# Designing a minibinder against a betaproteobacterial transglutaminase

The target is a transglutaminase from Betaproteobacteria, possibly a single domain of the protein.

Target sequence: MRVSFVARWGDAAMPRFQAWRDFLSSAGAGSDMDKLKRVNEFFNRSIRFVDDAGNWGQNDYWATPLETLGKGQGDCEDYVIAKYYTLALLGVPTDKLRLIYVQARTGAGSGSPTQAHMVLAYYNEPDDEPWVLDNLVGELRLASRRPDLSPVFSFNAKGIFSGAGTQVVAPAVGSGRLSRWEDLLKRVASEGF

Starting binder sequence: QKFSESEWWKLSDKILNFFYRVVENEKYRKRFGVKPDDDLENFIKLIKKYTYDELIKLIEEVQ

Here is the predicted structure of the unmutated complex.
């Protein structure tokens, strides 16, 4: 990881990569909830938010964790992906995690405009209310404390889910229905995740 | 106090149904400007031009 990272991103990105490596060596202590809090704080502090189109020269490019660390910037998808894989490295079961594409309300009223956003959800047990990790919010929040969010679809490495529960409606690979996720899965595997 | 997860996911259930009905039907693909190989994210960007009320009406039309 270190040698290929410096070859691609140069010495200027190494402090951020080293901070992530140092974080991994110490952040695995305690409960899953402790890890979720630490990972949410780490990426929300360490990565600068930018529009996807300007970052990678492609519309709708989903960066790997190392690509996000290398650039030091990303959009909401890039934060969620980096958190997802970092939590997996810390021993959080990925079966408990979902990436959720949401509409996020931008004002106080129910008729306020919405914008596309992505968050990470954690289920301690399948029937529990999930905890939400969001690049825009410093603390973890239960879903009931995020009435501004309306899920549109959710997925993880197993595939695309049909709302609540564990029902998968399409596989992660081969369907073509989440082509950016499928492409990311290939790239993270080649980077050693 | 019990969180209503079914209410939280309600839009997602509607959108997923709508996506698959449109993408798998040539008549609806033509109407909505959708390609047979479109992915879910592209579809969601395409339907952003509709207000919520318009979208609900369109979803009901393809049911």
């Amino acid at each position: 990881m270190r040698v290929s990272f410096v070859a691609r991103w140069g010495d200027a990105a190494m402090p951020r990569f080293q901070a992530w490596r140092d974080f991994l060596s110490s952040a695995g202590a305690g409960s899953d909830m402790d890890k979720l809090k630490r990972v949410n704080e780490f990426f929300n502090r360490s990565i600068r938010f930018v529009d996807d189109a300007g970052n990678w020269g492609q519309n709708d490019y989903w960066a790997t964790p190392l690509e996000t660390l290398g650039k030091g910037q990303g959009d909401c998808e890039d934060y969620v992906i980096a958190k997802y894989y970092t939590l997996a490295l810390l021993g959080v079961p990925t079966d408990k995690l979902r990436l959720i594409y949401v509409q996020a309300r931008t004002g106080a009223g129910s008729g306020s405009p919405t914008q596309a956003h992505m968050v990470l959800a954690y289920y301690n047990e399948p029937d529990d209310e999930p905890w939400v990790l969001d690049n825009l919010v410093g603390e973890l929040r239960l879903a009931s404390r995020r009435p501004d969010l309306s899920p549109v679809f959710s997925f993880n490495a197993k595939g695309i889910f049909s709302g609540a529960g564990t029902q998968v409606v399409a596989p992660a690979v081969g369907s073509g229905r989440l082509s950016r996720w499928e492409d990311l899965l290939k790239r993270v595997a080649s980077e050693g995740f | 106090q019990k969180f209503s997860e079914s209410e939280w996911w309600k839009l997602s259930d509607k959108i997923l149904n709508f996506f698959y009905r449109v993408v798998e039907n040539e008549k609806y693909r033509k109407r909505f400007g959708v390609k047979p190989d479109d992915d879910l994210e592209n579809f969601i960007k395409l339907i952003k031009k509709y207000t919520y009320d318009e979208l609900i009406k369109l979803i009901e039309e393809v049911q």

All structures and outcomes here are computed rather than measured, with binding predicted from a model's score for the interface.

Step 1. The mutation p.Leu11Tyr is predicted to make the binder bind more weakly, so the starting design remains the running best. Leu11, in the binder's first helix, only grazes target Gln103, Ser150, Pro151 and Val152. The aromatic ring may be too bulky here, but the variant cannot be placed reliably on the target, so contacts cannot confirm this.

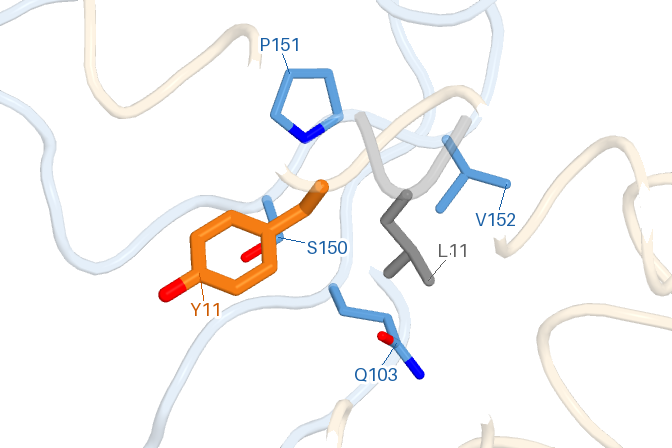
The site of p.Leu11Tyr near target Gln103, Ser150, Pro151 and Val152, with close-ups showing the old side chain in gray, the new in orange and target residues in blue. In every panel, a dashed line is a polar contact in that particular model; the description keeps to bonds found in a majority of the models.

Step 2. Together, p.Trp9Tyr and p.Val23Gln are inferior by the score and are dropped. In the first helix, Trp9 lies against target Ile100, Pro151, Ser154, Gly163 and Ala164, while Val23 rests on target Arg177. A smaller ring and a polar amide could each give up nonpolar contact, but the variant's placement is uncertain and their effects cannot be separated.

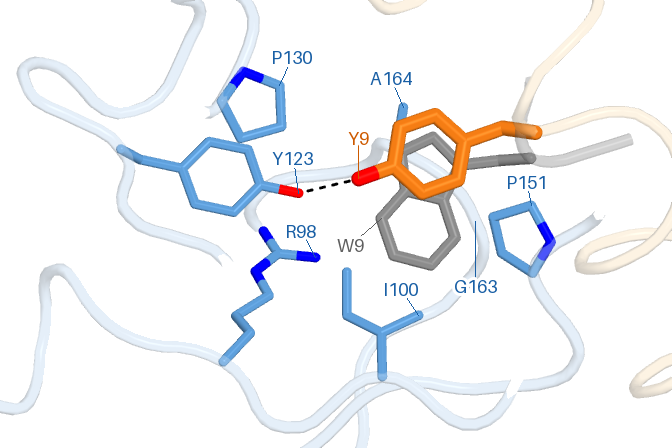
The site of p.Trp9Tyr, with target residues including Ile100, Pro151, Gly163 and Ala164.

Step 3. With p.Glu41Val, the design is predicted to bind more tightly and becomes the running best. Glu41, in the third helix, touches target Trp62 and Tyr101 and forms a salt bridge with Arg180, but also sits near the negative charges of Asp60 and Glu77. Valine gives up the bridge and lies against Tyr101, Phe153 and Arg180. Relief from repulsion plausibly outweighs the lost ion pair in this background.

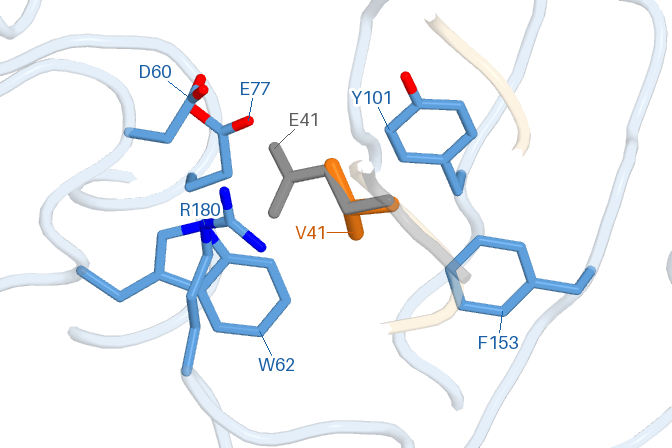
The site of p.Glu41Val among target Asp60, Trp62, Glu77, Tyr101, Phe153 and Arg180.

Step 4. The pair p.Asp37Asn and p.Ile44Ala is superior by the score, and both mutations are carried forward. Binder loop residue 37 only brushes target Arg177 in either form. In the third helix, Ala44 keeps isoleucine's contacts with target Tyr101 and Phe153 but loses Val152. Meanwhile, binder Trp8 gains contact with target Leu149 and a hydrogen bond to the backbone of Arg146. A smaller residue 44 may let the binder settle better, although neither mutation is tested alone.

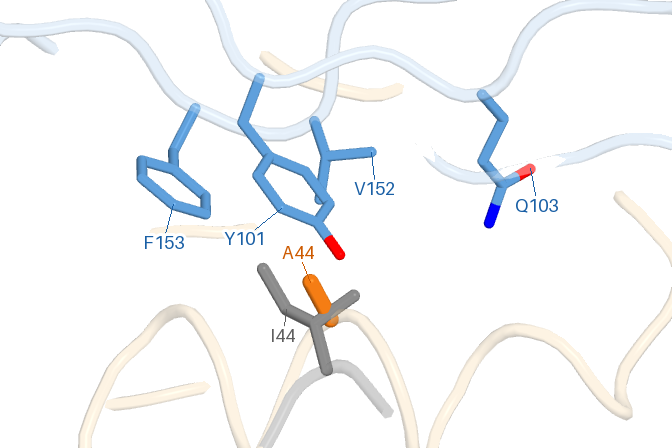
The site of p.Ile44Ala beside target Tyr101, Gln103, Val152 and Phe153.

Step 5. Weaker binding is predicted for p.Trp9Gln, and the running best stands. Glutamine forms hydrogen bonds with target Ser162 and the backbone of Gly165, in place of tryptophan's contacts with Ile100, Pro151, Gly163 and Ala164. The neighboring binder residue, Trp8, also loses target Ile100, Val132 and Ala143. This suggests that the two indole rings work as a hydrophobic unit, for which new polar bonds are a poor exchange.

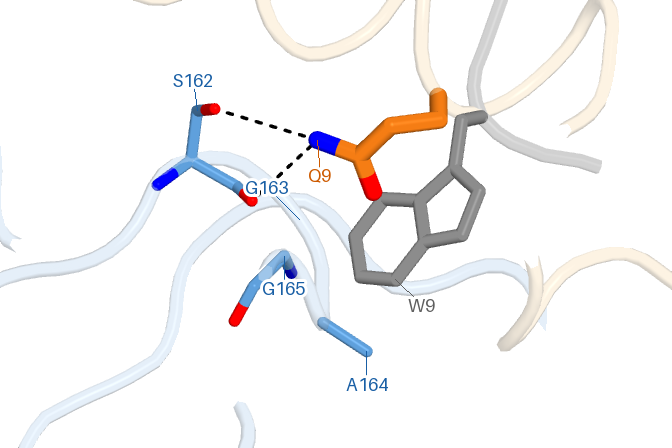
The site of p.Trp9Gln near target Ser162, Gly163, Ala164 and Gly165, with the old binder overlaid on the new pose.

Step 6. Combining p.Trp9Gln with p.Lys48Leu gives a design predicted to bind much more weakly, and it is discarded. The binder shifts, Gln9 scarcely reaches target Ser162, and Trp8 loses the same nonpolar partners. In the third helix, Lys48 donates a hydrogen bond to the backbone of target Thr114, whereas Leu48 meets Cys76, Glu77, Ala116, His117 and Met118. With a mutation that is unfavorable on its own also present, this step cannot settle the merit of leucine.

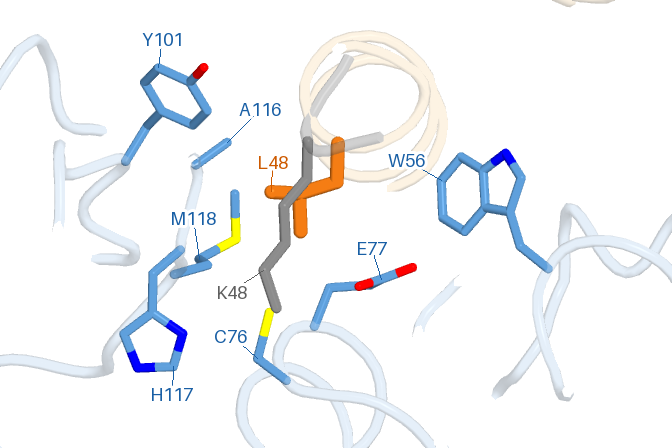
The site of p.Lys48Leu near target Cys76, Glu77, Ala116, His117 and Met118, with the old binder overlaid on the new pose.

Step 7. The mutations p.Trp9Gln and p.Pro36Glu are far inferior by the score, so neither is kept. Gln9 finds no lasting partner. The binder's loop loses the backbone hydrogen bond from Pro36 to target Arg177, and Glu36 hardly meets that arginine despite its opposite charge. In the shifted pose, binder Phe3 takes over target Ile100 and Val132 from Trp8, apparently without making up the loss. Removing proline may also loosen the loop.

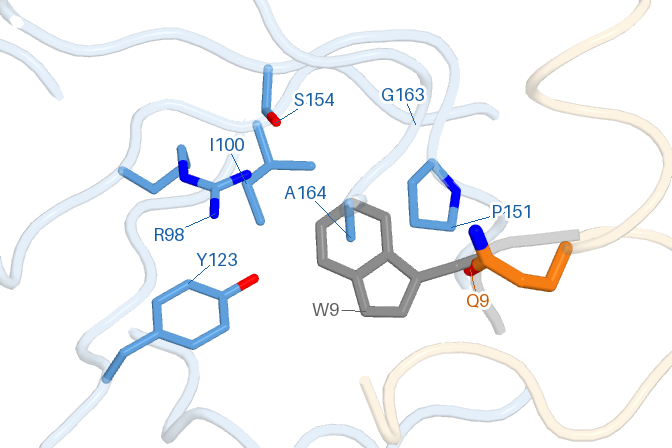
The site of p.Trp9Gln, with target residues including Ile100, Pro151, Gly163 and Ala164.

Step 8. Introducing p.Glu5Arg and p.Val41Glu leaves predicted binding about the same, and the running best keeps Glu5 and Val41. Near the binder's N-terminus, Glu5 has no persistent target contact, while Arg5 bonds to the backbone of target Ala164. Glu41 regains its salt bridge with target Arg180, but also its proximity to Asp60, and lacks valine's contact with Tyr101. These gains and costs may roughly cancel.

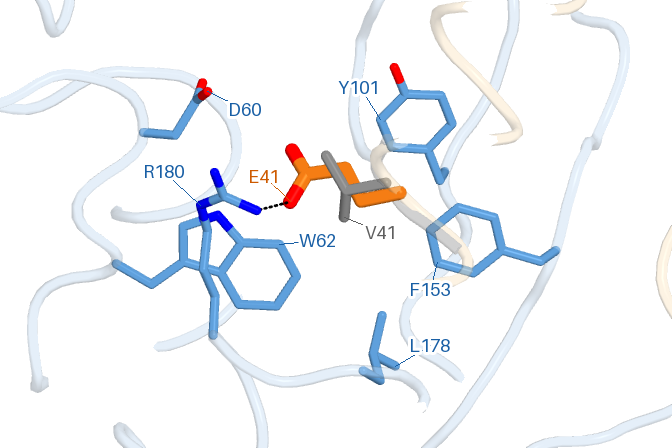
The site of p.Val41Glu, with target residues including Asp60, Trp62, Tyr101 and Arg180.

Step 9. A design bearing p.Trp9Gln and p.Ala44Val is predicted to bind more weakly and is set aside. Val44 adds target Val152 to alanine's partners, Tyr101 and Phe153. However, the binder moves, Gln9 only skims target Ser150 and Pro151, and Trp8 is again parted from Ile100, Val132 and Ala143. That loss accompanies every Gln9 variant, supporting the inference that Trp9 helps to seat its neighbor.

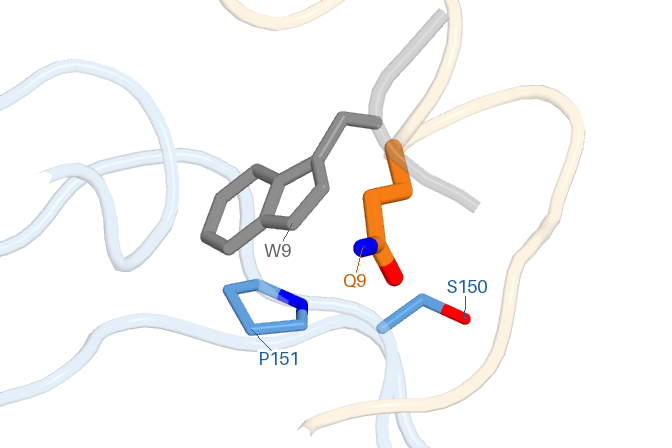
The site of p.Trp9Gln near target Ser150 and Pro151, with the old binder overlaid on the new pose.

Step 10. With p.Ile15Asp and p.Val23Ile, both in the first helix, predicted binding is much weaker, and the running best is unchanged. Ile15 normally lies against target Val152, and Val23 against Arg177. Placing a carboxylate beside valine seems more disruptive than lengthening a nonpolar side chain by one carbon. This remains conjecture, as the mutations come together and yield no dependable pose.

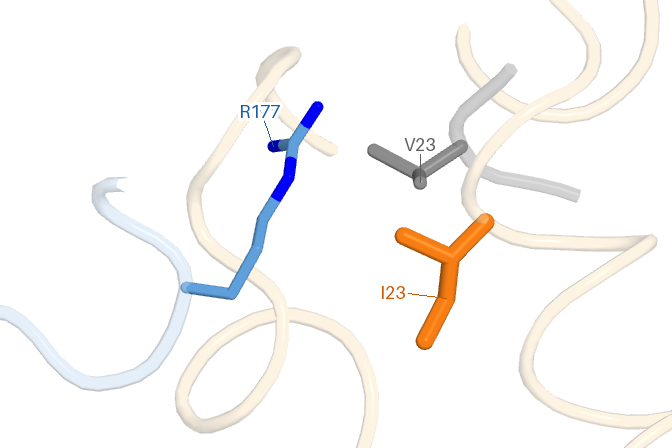
The site of p.Val23Ile beside target Arg177, with the variant overlaid on the earlier design's pose.

Step 11. The pair p.Trp8Phe and p.Gly33Tyr is about level with the running best by the score and is not adopted. Phe8 retains target Ala143 and Pro151 but loses Ile100, Val132 and Leu149. Lacking the indole NH, it also loses the hydrogen bonds to the backbone of Arg146 and Leu149. Binder loop residue 33 makes no stable target contact in either form. Some compensation may come from binder Trp9, which now bonds to target Tyr123, and binder Lys48, which reaches target Gln115.

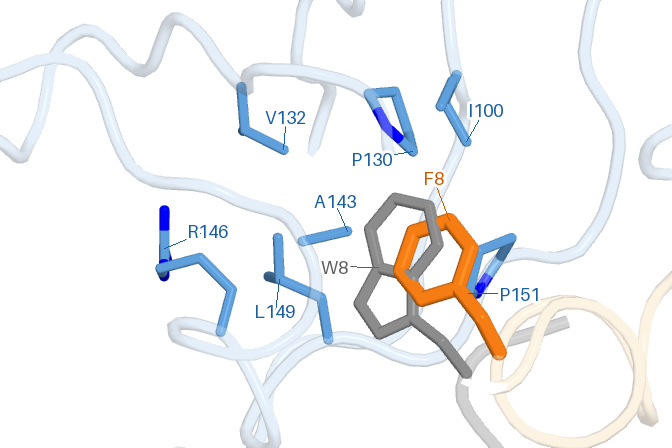
The site of p.Trp8Phe, with target residues including Ile100, Val132, Ala143, Leu149 and Pro151.

Step 12. Tighter binding is predicted for p.Val41Glu with p.Lys48Leu, and this design becomes the running best. Glu41 keeps valine's contacts with target Trp62, Tyr101 and Arg180, adding a hydrogen bond to Trp62 and a salt bridge with Arg180, though Asp60 and Glu77 remain close. Leu48 trades lysine's bond to target Thr114 for packing against Gln103, Gln115 and Ala116. Elsewhere, binder Lys2 pairs with target Asp127, and Trp8 bonds to the backbone of Ala143. Each mutation has appeared before with a different partner and no gain, so context seems to matter, and the credit belongs to the pair.

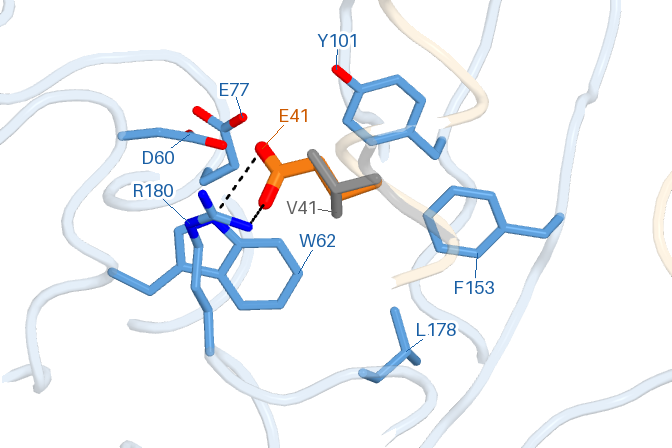
The site of p.Val41Glu, with target residues including Asp60, Trp62, Glu77, Tyr101 and Arg180.

Step 13. The variant with p.Val34Phe and p.Ala44Val is far inferior by the score and is not retained. Binder loop residue 34 has no regular target partner before or after. Val44 touches target Tyr101, Val152 and Phe153, all of which Ala44 already reaches in the running best. Farther away, binder Trp8 and Asp13 lose hydrogen bonds to the backbone of target Ala143 and Ala164, respectively, and Leu48 loses Gln115. Added bulk at either site could disturb the fit, but the local contacts do not explain the decline.

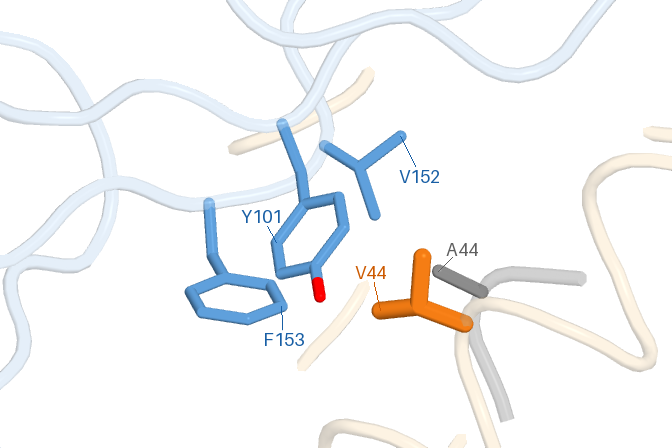
The site of p.Ala44Val against target Tyr101, Val152 and Phe153.

Step 14. On its own, p.Leu11Lys is predicted to bind much more weakly, so Leu11 stays. Leucine rests against target Gln103, whereas lysine forms a hydrogen bond with it. Binder Trp9 gains contacts, but Lys2 loses its salt bridge with target Asp127, and Trp8 loses its bonds to the backbone of Ala143 and Arg146. Taken with the tyrosine in step 1, this suggests that the position suits a moderately sized, nonpolar side chain.

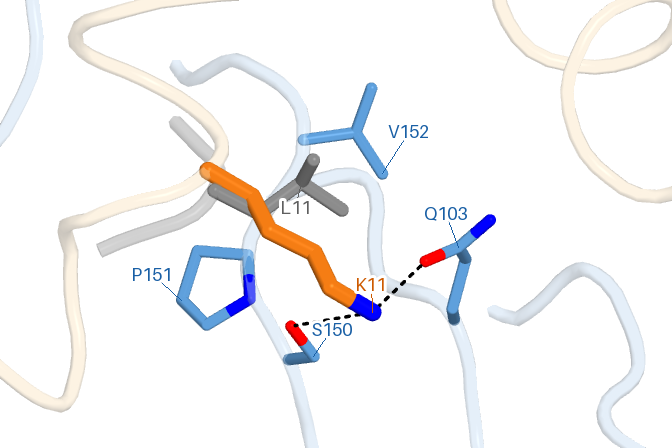
The site of p.Leu11Lys near target Gln103, Ser150, Pro151 and Val152.

Step 15. Much weaker binding is predicted for p.Ala44Val with p.Tyr52Asn, and the running best holds. Val44 meets the same target residues as alanine. In the fourth helix, Tyr52 has no consistent target contact, and Asn52 only grazes target Gln103. Binder Lys2, Ser12 and Asp13 lose interactions with target Asp127, Pro151 and Ala164, respectively. Valine may hold the helix slightly off the surface, or tyrosine may support the binder's own fold; this step cannot distinguish the two.

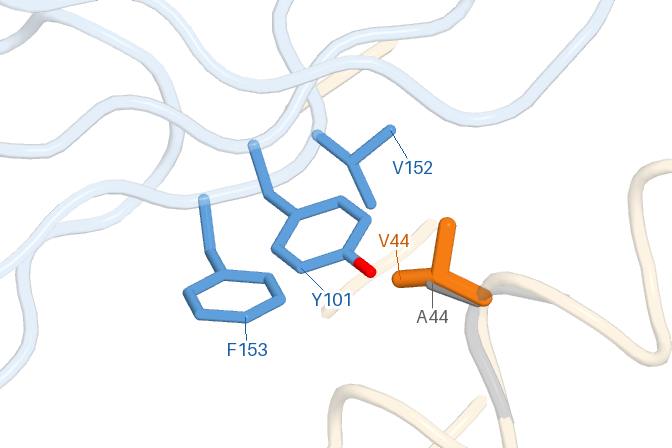
The site of p.Ala44Val beside target Tyr101, Val152 and Phe153.

The best design overall comes from step 12. It carries p.Asp37Asn, p.Ile44Ala and p.Lys48Leu, with residue 41 back to glutamate. Its interface is modelled with confidence, and it is predicted to bind much more tightly than the starting design.

Final binder sequence: QKFSESEWWKLSDKILNFFYRVVENEKYRKRFGVKPNDDLENFAKLILKYTYDELIKLIEEVQ

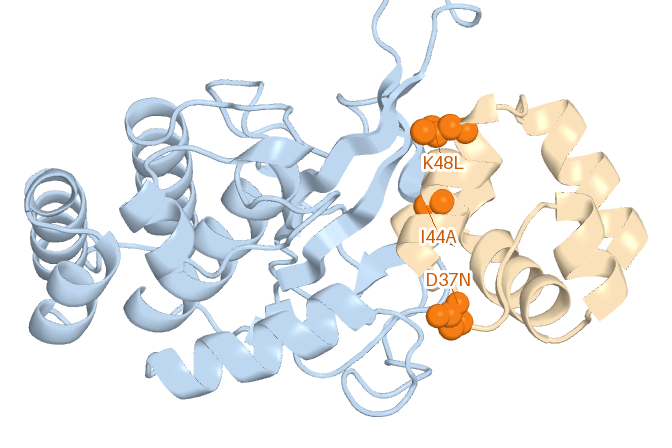
The final complex, with the target in pale blue, the binder in pale orange and side chains that differ from the start as orange spheres.

Against this target, the predictions favor aromatic residues at binder positions 8 and 9, covering the hydrophobic surface around target Ile100, Val132, Ala143 and Pro151. Trp9 is best retained, while position 8 accepts phenylalanine in the one pairing tried. Nonpolar Leu11 and Ile15 suit target Gln103 and Val152, respectively. Backbone hydrogen bonds join binder Ser12 to target Pro151 and binder Leu40 to target Arg177, whose side chain also meets binder Phe19 and Tyr20.

Along the third helix, the favored combination is a small Ala44 against target Tyr101, Val152 and Phe153, with a nonpolar Leu48 beside Gln103, Gln115 and Ala116. Position 41 can take valine or glutamate depending on its background, because the attraction of target Arg180 competes with repulsion from Asp60 and Glu77. Binder Asp39 also pairs with Arg180, and Lys45 with Asp60.

The predictions argue against glutamine at position 9 and lysine or tyrosine at position 11, even where a new hydrogen bond forms. Aspartate at 15 and valine at 44 are also best avoided, though the evidence against them comes only from paired mutations.